The target was a DNA alkylation repair protein from Anaerococcus.

Target sequence: MFEIEEIENIFKNNANPPRAEKMAAYMRNKFDFYGIPAGKRSELTKPFLKEAKKEGAINWQLLTDLFSHNYREINYLGLDLLKTQSKLLSLSDFERLVGLASLRPWWDTIDNIDTIIGSLGLTNKDFEKKITTLARSENFWLRRIAIGHQRKYKEKTNTDILAKIIKINLSVTCKDKDEEFFIAKAIGWALREYSKTNPDWVRNFLTVENNRLPRLSTREASKYL

Starting minibinder sequence: VDEELYEYLAENYGQFYDLLGSALESGEFDREEWSEYLSDSERVFGLSAEEQFEVAREYRRRR

Computed backbone of the complex, before any changes:
């Protein structure tokens, strides 16, 4: 088990302020960065993740501390640790995963944790109720998780659930331009991805829901049709 | 690039596109240094690398 202070010292010693400015600008200055690109971060953290892979239990307090940290690369280590230990996850961890996702949400973390949460749905009938509840959250990043959770399912996609979650989100009046943009793109992305497996289903869905779908969603969904 | 998408990007990511545009104008552009953002923007915004360069150049022209 590693300590956050050890990682902080390693990342501080590898900081690059000009790169940090670029990284922060890309995230609308919502987060502080050390300036460590993904490849270098992977090299620096590999020994810690290798040891974590041997562990038989998830340290949820460590994950919380990583995901809530002020520096974004530390949040990314939290995501990498969660991915490394994902075989230990079960449906009973659903609310804990949602809690981690909620700490400092933006697309860089949400679009990775969504399929981790989705993996719980392939084998668990009780998952459907939990993910449908998430689709109604006041937090649009959690709704984006729900919209996207089946992106890796391919032939195993539950189209009733896909349609239901999208339609829930077509009924929501968006609070601002960010919500409007990211929800519309999430819908489009989910439909585009499924169109690679079942294009006829997606064509029909686009026809039936034409007057309610955002233009950005339809444009994105139609890319391979 | 769609004007609606351009306006969203300019309003919300102007600092990033200013940095990218500056790098393109300087002759010191290193595509590998920017590759993560170019790839990620394709996923998030649906823009090819060339479309992102267009956004960056247009942003600097309009400012």
């Amino acid at each position: 088990m590693f300590e956050i202070e050890e990682i902080e010292n390693i990342f501080k010693n590898n900081a690059n302020p000009p790169r940090a400015e670029k990284m922060a600008a890309y995230m609308r200055n919502k987060f502080d960065f050390y300036g460590i690109p993904a490849g270098k971060r992977s090299e620096l953290t590999k020994p810690f993740l290798k040891e974590a892979k041997k562990e038989g239990a998830i340290n949820w307090q460590l994950l919380t501390d990583l995901f809530s940290h002020n520096y974004r690369e530390i949040n990314y280590l939290g995501l990498d640790l969660l991915k490394t230990q994902s075989k230990l996850l079960s449906l009973s961890d659903f609310e804990r995963l949602v809690g981690l996702a909620s700490l400092r949400p933006w697309w860089d973390t949400i679009d990775n944790i969504d399929t981790i949460i989705g993996s719980l749905g392939l084998t668990n009938k009780d998952f459907e109720k939990k993910i449908t509840t998430l689709a109604r959250s006041e937090n649009f990043w959690l709704r984006r998780i729900a919209i996207g959770h089946q992106r890796k399912y391919k032939e195993k996609t539950n189209t009733d659930i896909l349609a239901k979650i999208i339609k829930i989100n077509l009924s929501v009046t968006c609070k601002d331009k960010d919500e409007e943009f990211f929800i519309a793109k999430a819908i489009g992305w989910a439909l585009r991805e499924y169109s690679k497996t079942n294009p006829d289903w997606v064509r029909n869905f686009l026809t039936v829901e034409n007057n309610r779908l955002p233009r950005l969603s339809t444009r994105e969904a139609s890319k391979y049709l | 690039v769609d004007e609606e998408l351009y306006e969203y990007l300019a309003e919300n990511y102007g600092q990033f596109y200013d940095l990218l545009g500056s790098a393109l104008e300087s002759g010191e552009f290193d595509r590998e240094e920017w590759s993560e953002y170019l790839s990620d923007s394709e996923r998030v915004f649906g823009l090819s690398a060339e479309e992102q360069f267009e956004v960056a150049r247009e942003y600097r022209r309009r400012r």

Nothing here was measured experimentally; all structures and binding effects were computational predictions.

The substitution p.Asn12Gln was worth a look, because it was predicted to impair binding. In the binder's first helix, Asn12 had packed against and hydrogen-bonded to Arg28, in a target loop. The longer glutamine kept these interactions and added a backbone hydrogen bond to the same arginine, so the contacts did not explain the decline. The starting design remained the baseline.

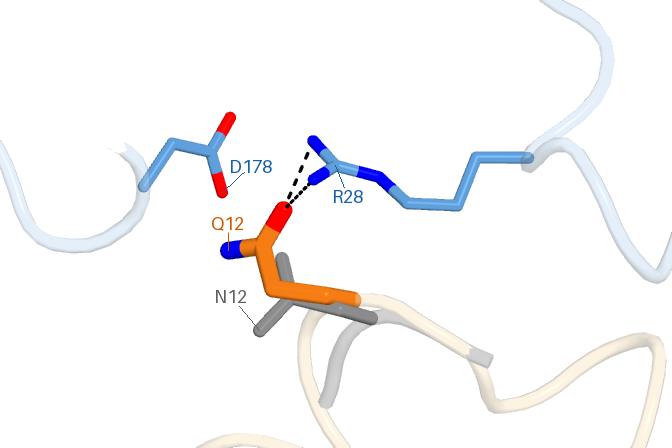
The p.Asn12Gln substitution near target Arg28 and Asp178, with the old side chain gray, the new one orange and target residues blue. The close-ups each come from a single predicted structure, whose polar contacts are dashed; some don't hold up in repeat predictions, and the text doesn't count them.

Carrying p.Gln15Met, the binder was predicted to bind far more weakly than the baseline. Gln15, also in the first helix, had rested against target Ala25 and hydrogen-bonded to target Asn29. Methionine has a similar reach but no amide, so losing that polar link may have mattered, although the design could not be placed reliably on the target. It was dropped.

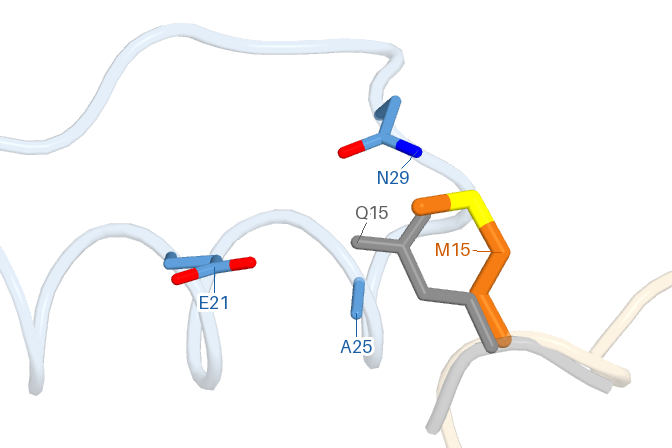
The p.Gln15Met substitution with target Glu21, Ala25 and Asn29.

The modeling suggested that p.Glu36Arg loosened binding relative to the baseline. From the binder's second helix, Glu36 had formed a hydrogen bond to the backbone of target Ala38. Arginine replaced its carboxylate with a bulky guanidinium group, but the resulting arrangement was too uncertain to reveal the cause of the setback. Glutamate stayed.

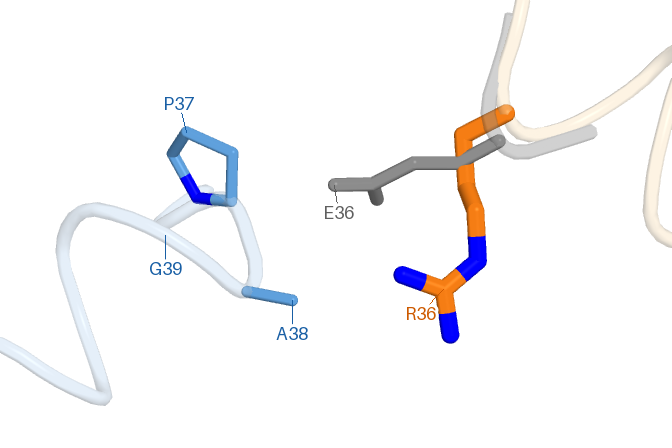
The p.Glu36Arg substitution with target Pro37, Ala38 and Gly39.

Following p.Phe45Leu, the complex showed greatly impaired predicted binding. Phe45, in the binder's second helix, had packed against target Phe181. No dependable binding geometry emerged with leucine. Since leucine is also hydrophobic, the result suggested that this site needed the size or flat face of an aromatic ring. The baseline kept Phe45.

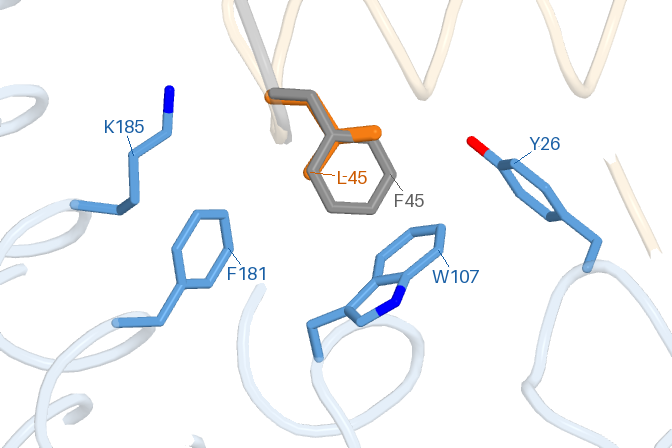
The p.Phe45Leu substitution with target Tyr26, Trp107, Phe181 and Lys185.

When p.Arg43Val and p.Phe45Gln were introduced together, predicted binding weakened. Arg43, in the binder's second helix, had made a salt bridge with target Asp111 and lain against target Trp189. Valine offered neither that charge nor that reach, while glutamine removed the ring that had met target Phe181. The design's position on the target was uncertain, and either substitution could have been responsible. Neither was kept.

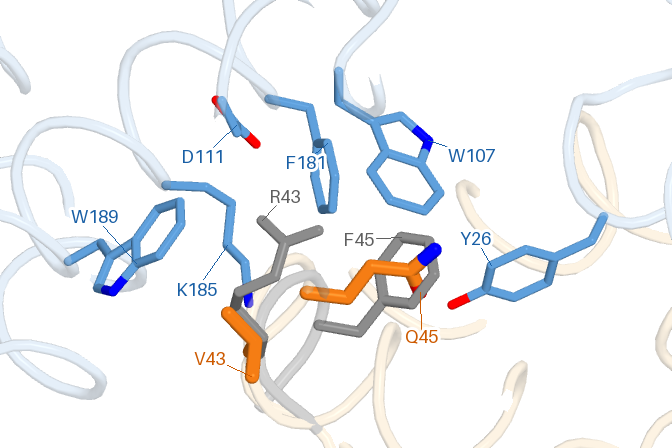
The p.Arg43Val and p.Phe45Gln substitutions with target Tyr26, Trp107, Asp111, Phe181, Lys185 and Trp189.

The p.Gln15Pro variant was predicted to be a weaker binder than the baseline. Like methionine, proline lacked the amide that had reached target Asn29, and it also tends to disrupt helices. The shared loss pointed to a role for glutamine's hydrogen bond, though the model again failed to settle on a trustworthy complex. The baseline was unchanged.

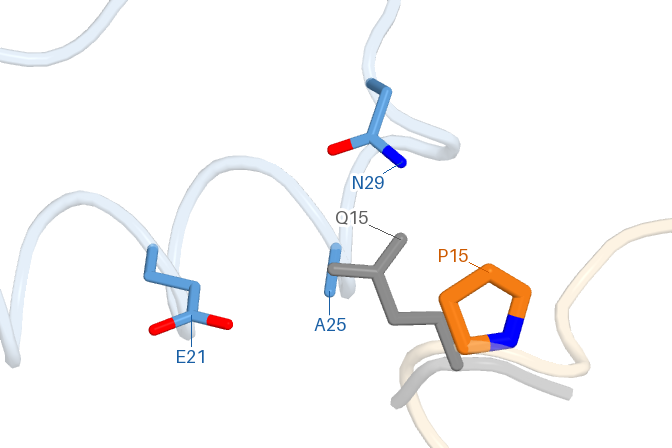
The p.Gln15Pro substitution with target Glu21, Ala25 and Asn29.

The substitution p.Ser39Glu merited a look, because it was predicted to improve binding. Neither serine nor glutamate at this position in the second helix touched the target consistently. Elsewhere, binder Leu19 gained packing against target Glu21, while binder Glu4 lost its salt bridge to target Arg215. These shifts gave no clear reason for the gain. The design with Glu39 became the baseline.

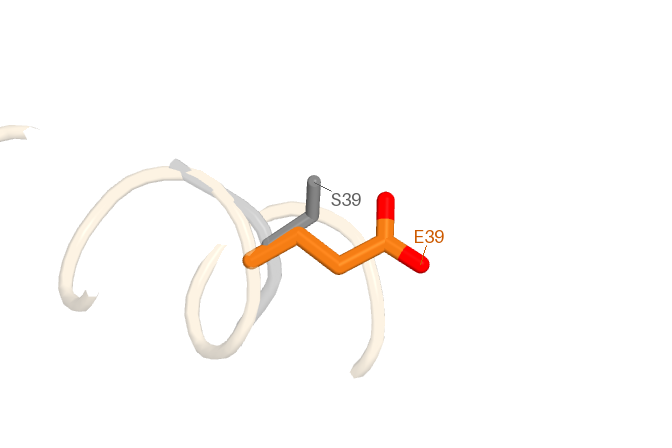
The p.Ser39Glu substitution, with no target residue close enough to be drawn.

Carrying p.Glu36Lys and p.Tyr37Ile, the binder showed improved predicted binding over the new baseline. Glu36 had only grazed target Pro37 and Ala38, and lysine made no lasting contact. Next door in the second helix, isoleucine preserved tyrosine's packing against target Lys22 and Tyr26, so a smaller, branched hydrophobic side chain appeared sufficient there.

Elsewhere, binder Glu4 regained its salt bridge to target Arg215 and binder Glu11 formed one with target Lys177, while binder Asn12 lost its hydrogen bond to target Arg28 and binder Tyr13 left target Trp107. Neither substitution could be credited alone, but the result argued against blaming positive charge by itself for the earlier p.Glu36Arg outcome. Both entered the baseline, alongside Glu39.

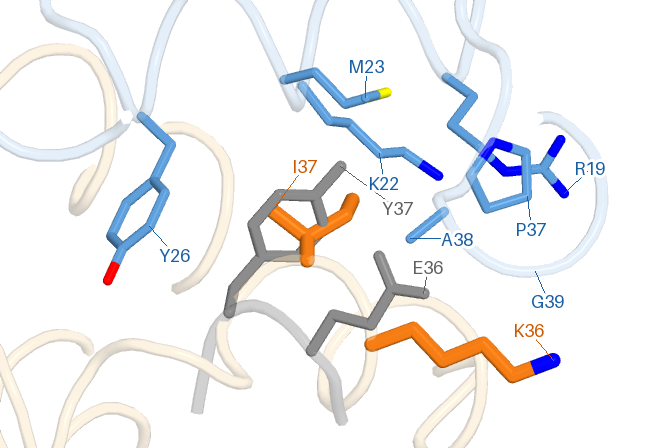
The p.Glu36Lys and p.Tyr37Ile substitutions with target Arg19, Lys22, Met23, Tyr26, Pro37, Ala38 and Gly39.

The modeled complex suggested that p.Arg43Glu with p.Gln52Phe greatly loosened binding. Arg43 had packed against target Trp107, Asp111 and Trp189, forming a salt bridge with the aspartate. Glutamate retained only the Trp189 contact and brought a negative charge to a site that already held one. In the binder's third helix, Gln52 had just brushed target Tyr26, and phenylalanine found no stable partner. The charge reversal was the likelier cause, consistent with the design containing Val43, but it was not tested alone. Both substitutions were discarded.

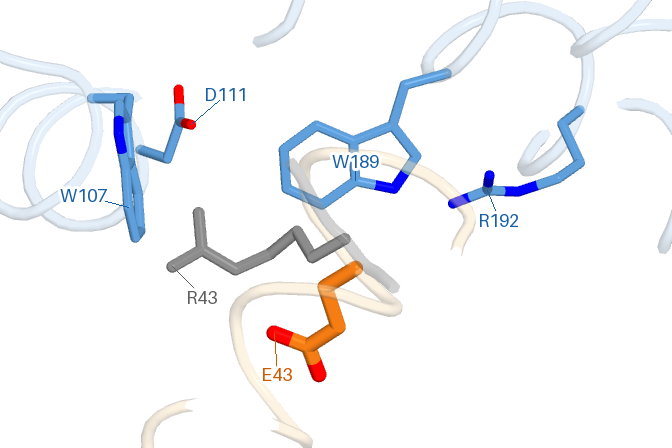
The p.Arg43Glu substitution with target Trp107, Asp111, Trp189 and Arg192.

Following p.Tyr13Asp, the complex showed much poorer predicted binding. Tyr13, in the binder's first helix, had lain against target Arg28. Aspartate still touched that arginine and added a salt bridge, and binder Tyr8 also gained contact with it. A solvent-exposed charge pair often contributes little, and this one probably could not replace the broad surface of an aromatic ring. Tyrosine stayed in the baseline.

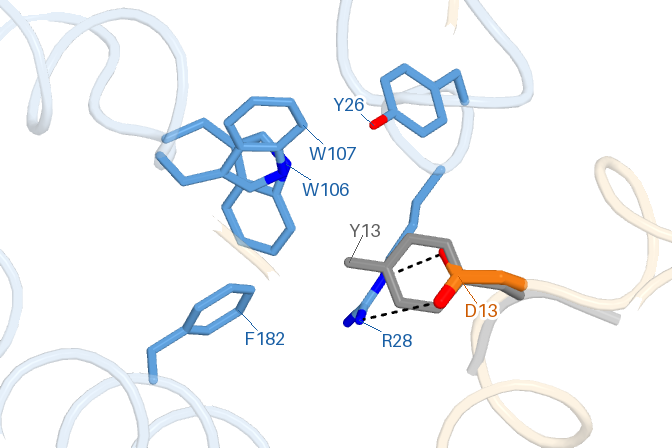
The p.Tyr13Asp substitution with target Tyr26, Arg28, Trp106, Trp107 and Phe182.

When p.Gln15Lys and p.Ile37Tyr were introduced together, predicted binding fell sharply. Lysine lay against target Ala25 but lost glutamine's hydrogen bond to target Asn29. The restored tyrosine kept the packing with target Lys22 and Tyr26, reached target Met23 and added a backbone hydrogen bond to Tyr26. Meanwhile, binder Leu38 and Phe45 lost contact with that Tyr26, and binder Glu33 lost its salt bridge to target Arg19. The outcome agreed with the other replacements of Gln15, but the effects of the two substitutions could not be separated. The baseline kept Gln15 and Ile37.

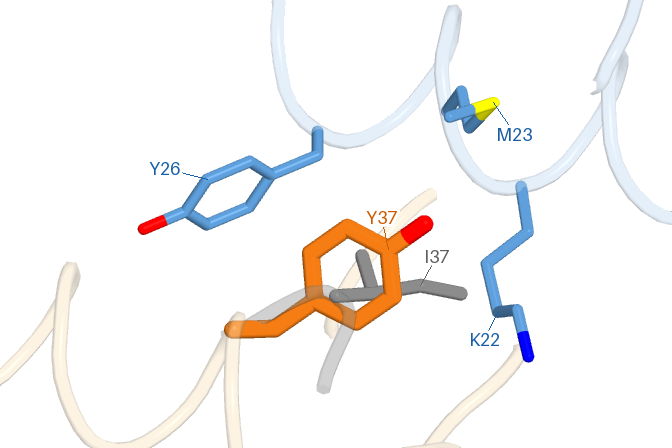
The p.Ile37Tyr substitution with target Lys22, Met23 and Tyr26.

The p.Glu39Ser variant was predicted to be a far stronger binder than the baseline. Glu39 had only skimmed target Ala38, and serine had no persistent contact. The gains lay elsewhere: binder Tyr13 packed against target Trp107, binder Glu33 against target Lys22, and binder Ile37 against target Met23. This substitution undid one that had helped earlier, before Lys36 and Ile37 were present. The effect of position 39 may therefore have depended on its neighbors, though its own contacts explained neither result. The design with Ser39, Lys36 and Ile37 became the baseline.

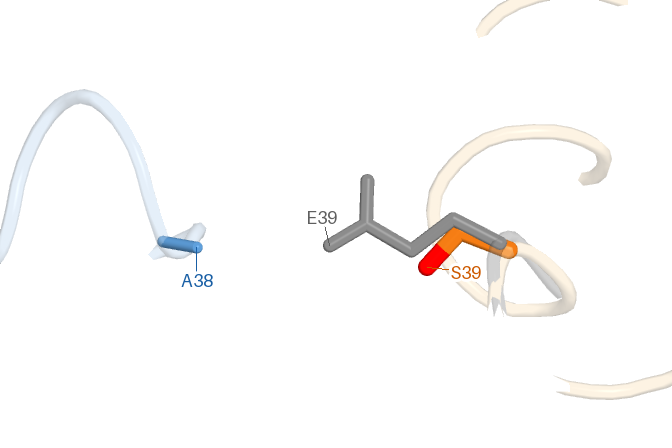
The p.Glu39Ser substitution with target Ala38.

The substitution p.Leu19Asn deserved a look, because it was predicted to impair binding severely. Leu19, in the binder's first helix, had packed against Glu21 and Lys22 on a target helix. Although charged at their tips, those side chains have hydrocarbon stems that can suit leucine. The polar asparagine presumably matched them poorly, but no reliable complex was obtained to show this. Leucine was retained.

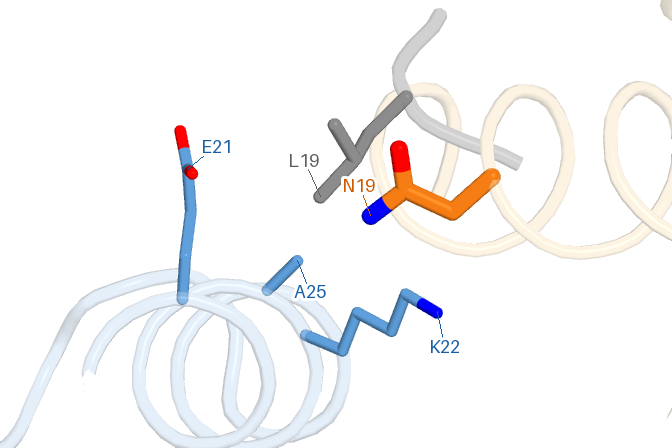
The p.Leu19Asn substitution with target Glu21, Lys22 and Ala25.

Carrying p.Leu19Tyr, the binder was far weaker than the baseline in predicted binding. Tyrosine hydrogen-bonded to target Glu21 and packed against it and Ala25, but gave up leucine's contact with target Lys22. Binder Glu33 also lost its packing on that lysine, and binder Ile37 lost target Met23. Taken with the asparagine result, this suggested that the site preferred a compact, nonpolar side chain. The design was set aside.

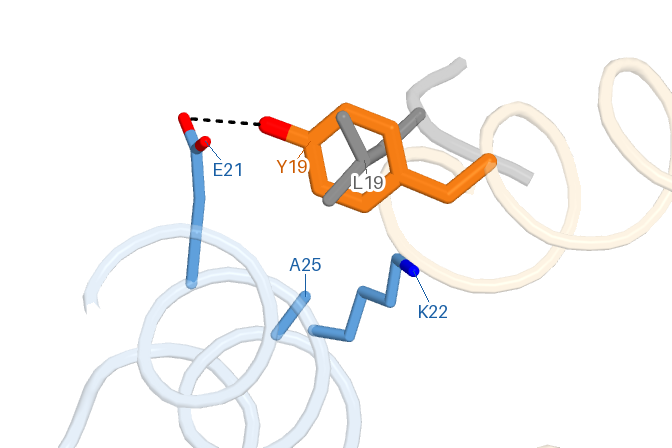
The p.Leu19Tyr substitution with target Glu21, Lys22 and Ala25.

The modeled complex suggested that p.Glu33Ser loosened binding substantially. Glu33, in the binder's second helix, had formed salt bridges with target Arg19 and Lys22 and packed along the lysine. The short, neutral serine scarcely reached either residue, and binder Ile37 lost its contacts with target Lys22 and Met23. Glutamate's charge and length probably helped seat this stretch of helix against the basic patch. The baseline kept Glu33.

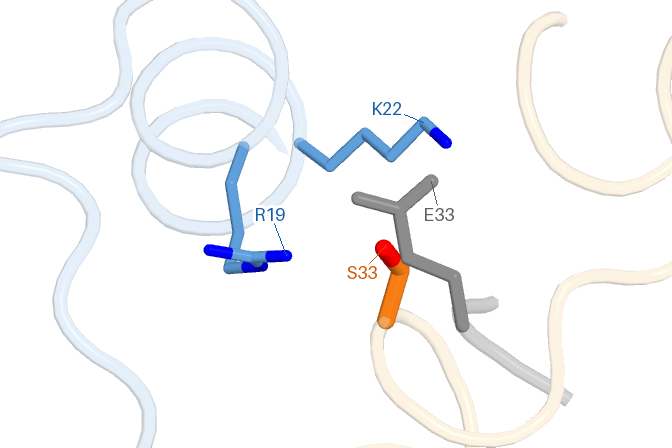
The p.Glu33Ser substitution with target Arg19 and Lys22.

The best design overall was the baseline left by p.Glu39Ser, which differed from the start only by p.Glu36Lys and p.Tyr37Ile. It was predicted to bind far better than the starting design, and its interface was modeled with confidence.

Final sequence: VDEELYEYLAENYGQFYDLLGSALESGEFDREEWSKILSDSERVFGLSAEEQFEVAREYRRRR

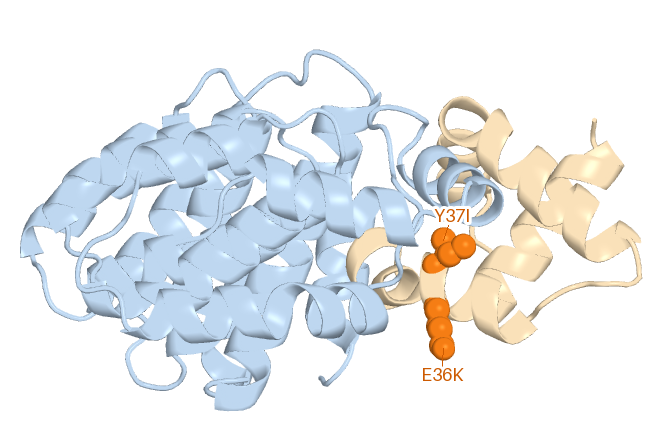
The whole final complex, with the target pale blue, the binder pale orange and the side chains that differ from the start as orange spheres.

For this target, the predictions favored aromatic binder residues at position 45, against target Tyr26, Trp107 and Phe181, and at position 13, against target Arg28 and Trp107. Around target Lys22, they favored leucine at binder position 19, glutamate at 33 to pair with that lysine and target Arg19, and isoleucine at 37, selected together with Lys36. Binder Asn12 and Gln15 supplied the preferred amides beside target Arg28 and Asn29. Arginine at binder position 43 suited target Asp111 and Trp189, although that evidence came only from paired substitutions. Serine was preferred at 39 once Lys36 and Ile37 were in place. Binder Glu4, Leu5, Tyr8, Phe16, Trp34, Leu38, Asp40, Glu42 and Val44 completed the modeled interface but were never varied.

The predictions argued against removing the rings at binder positions 13 and 45, lengthening Asn12, replacing Gln15, putting arginine at 36, making Leu19 polar or bulky, and giving up the charges of Glu33 and Arg43. They also cautioned against trading well-matched packing for a new hydrogen bond or salt bridge.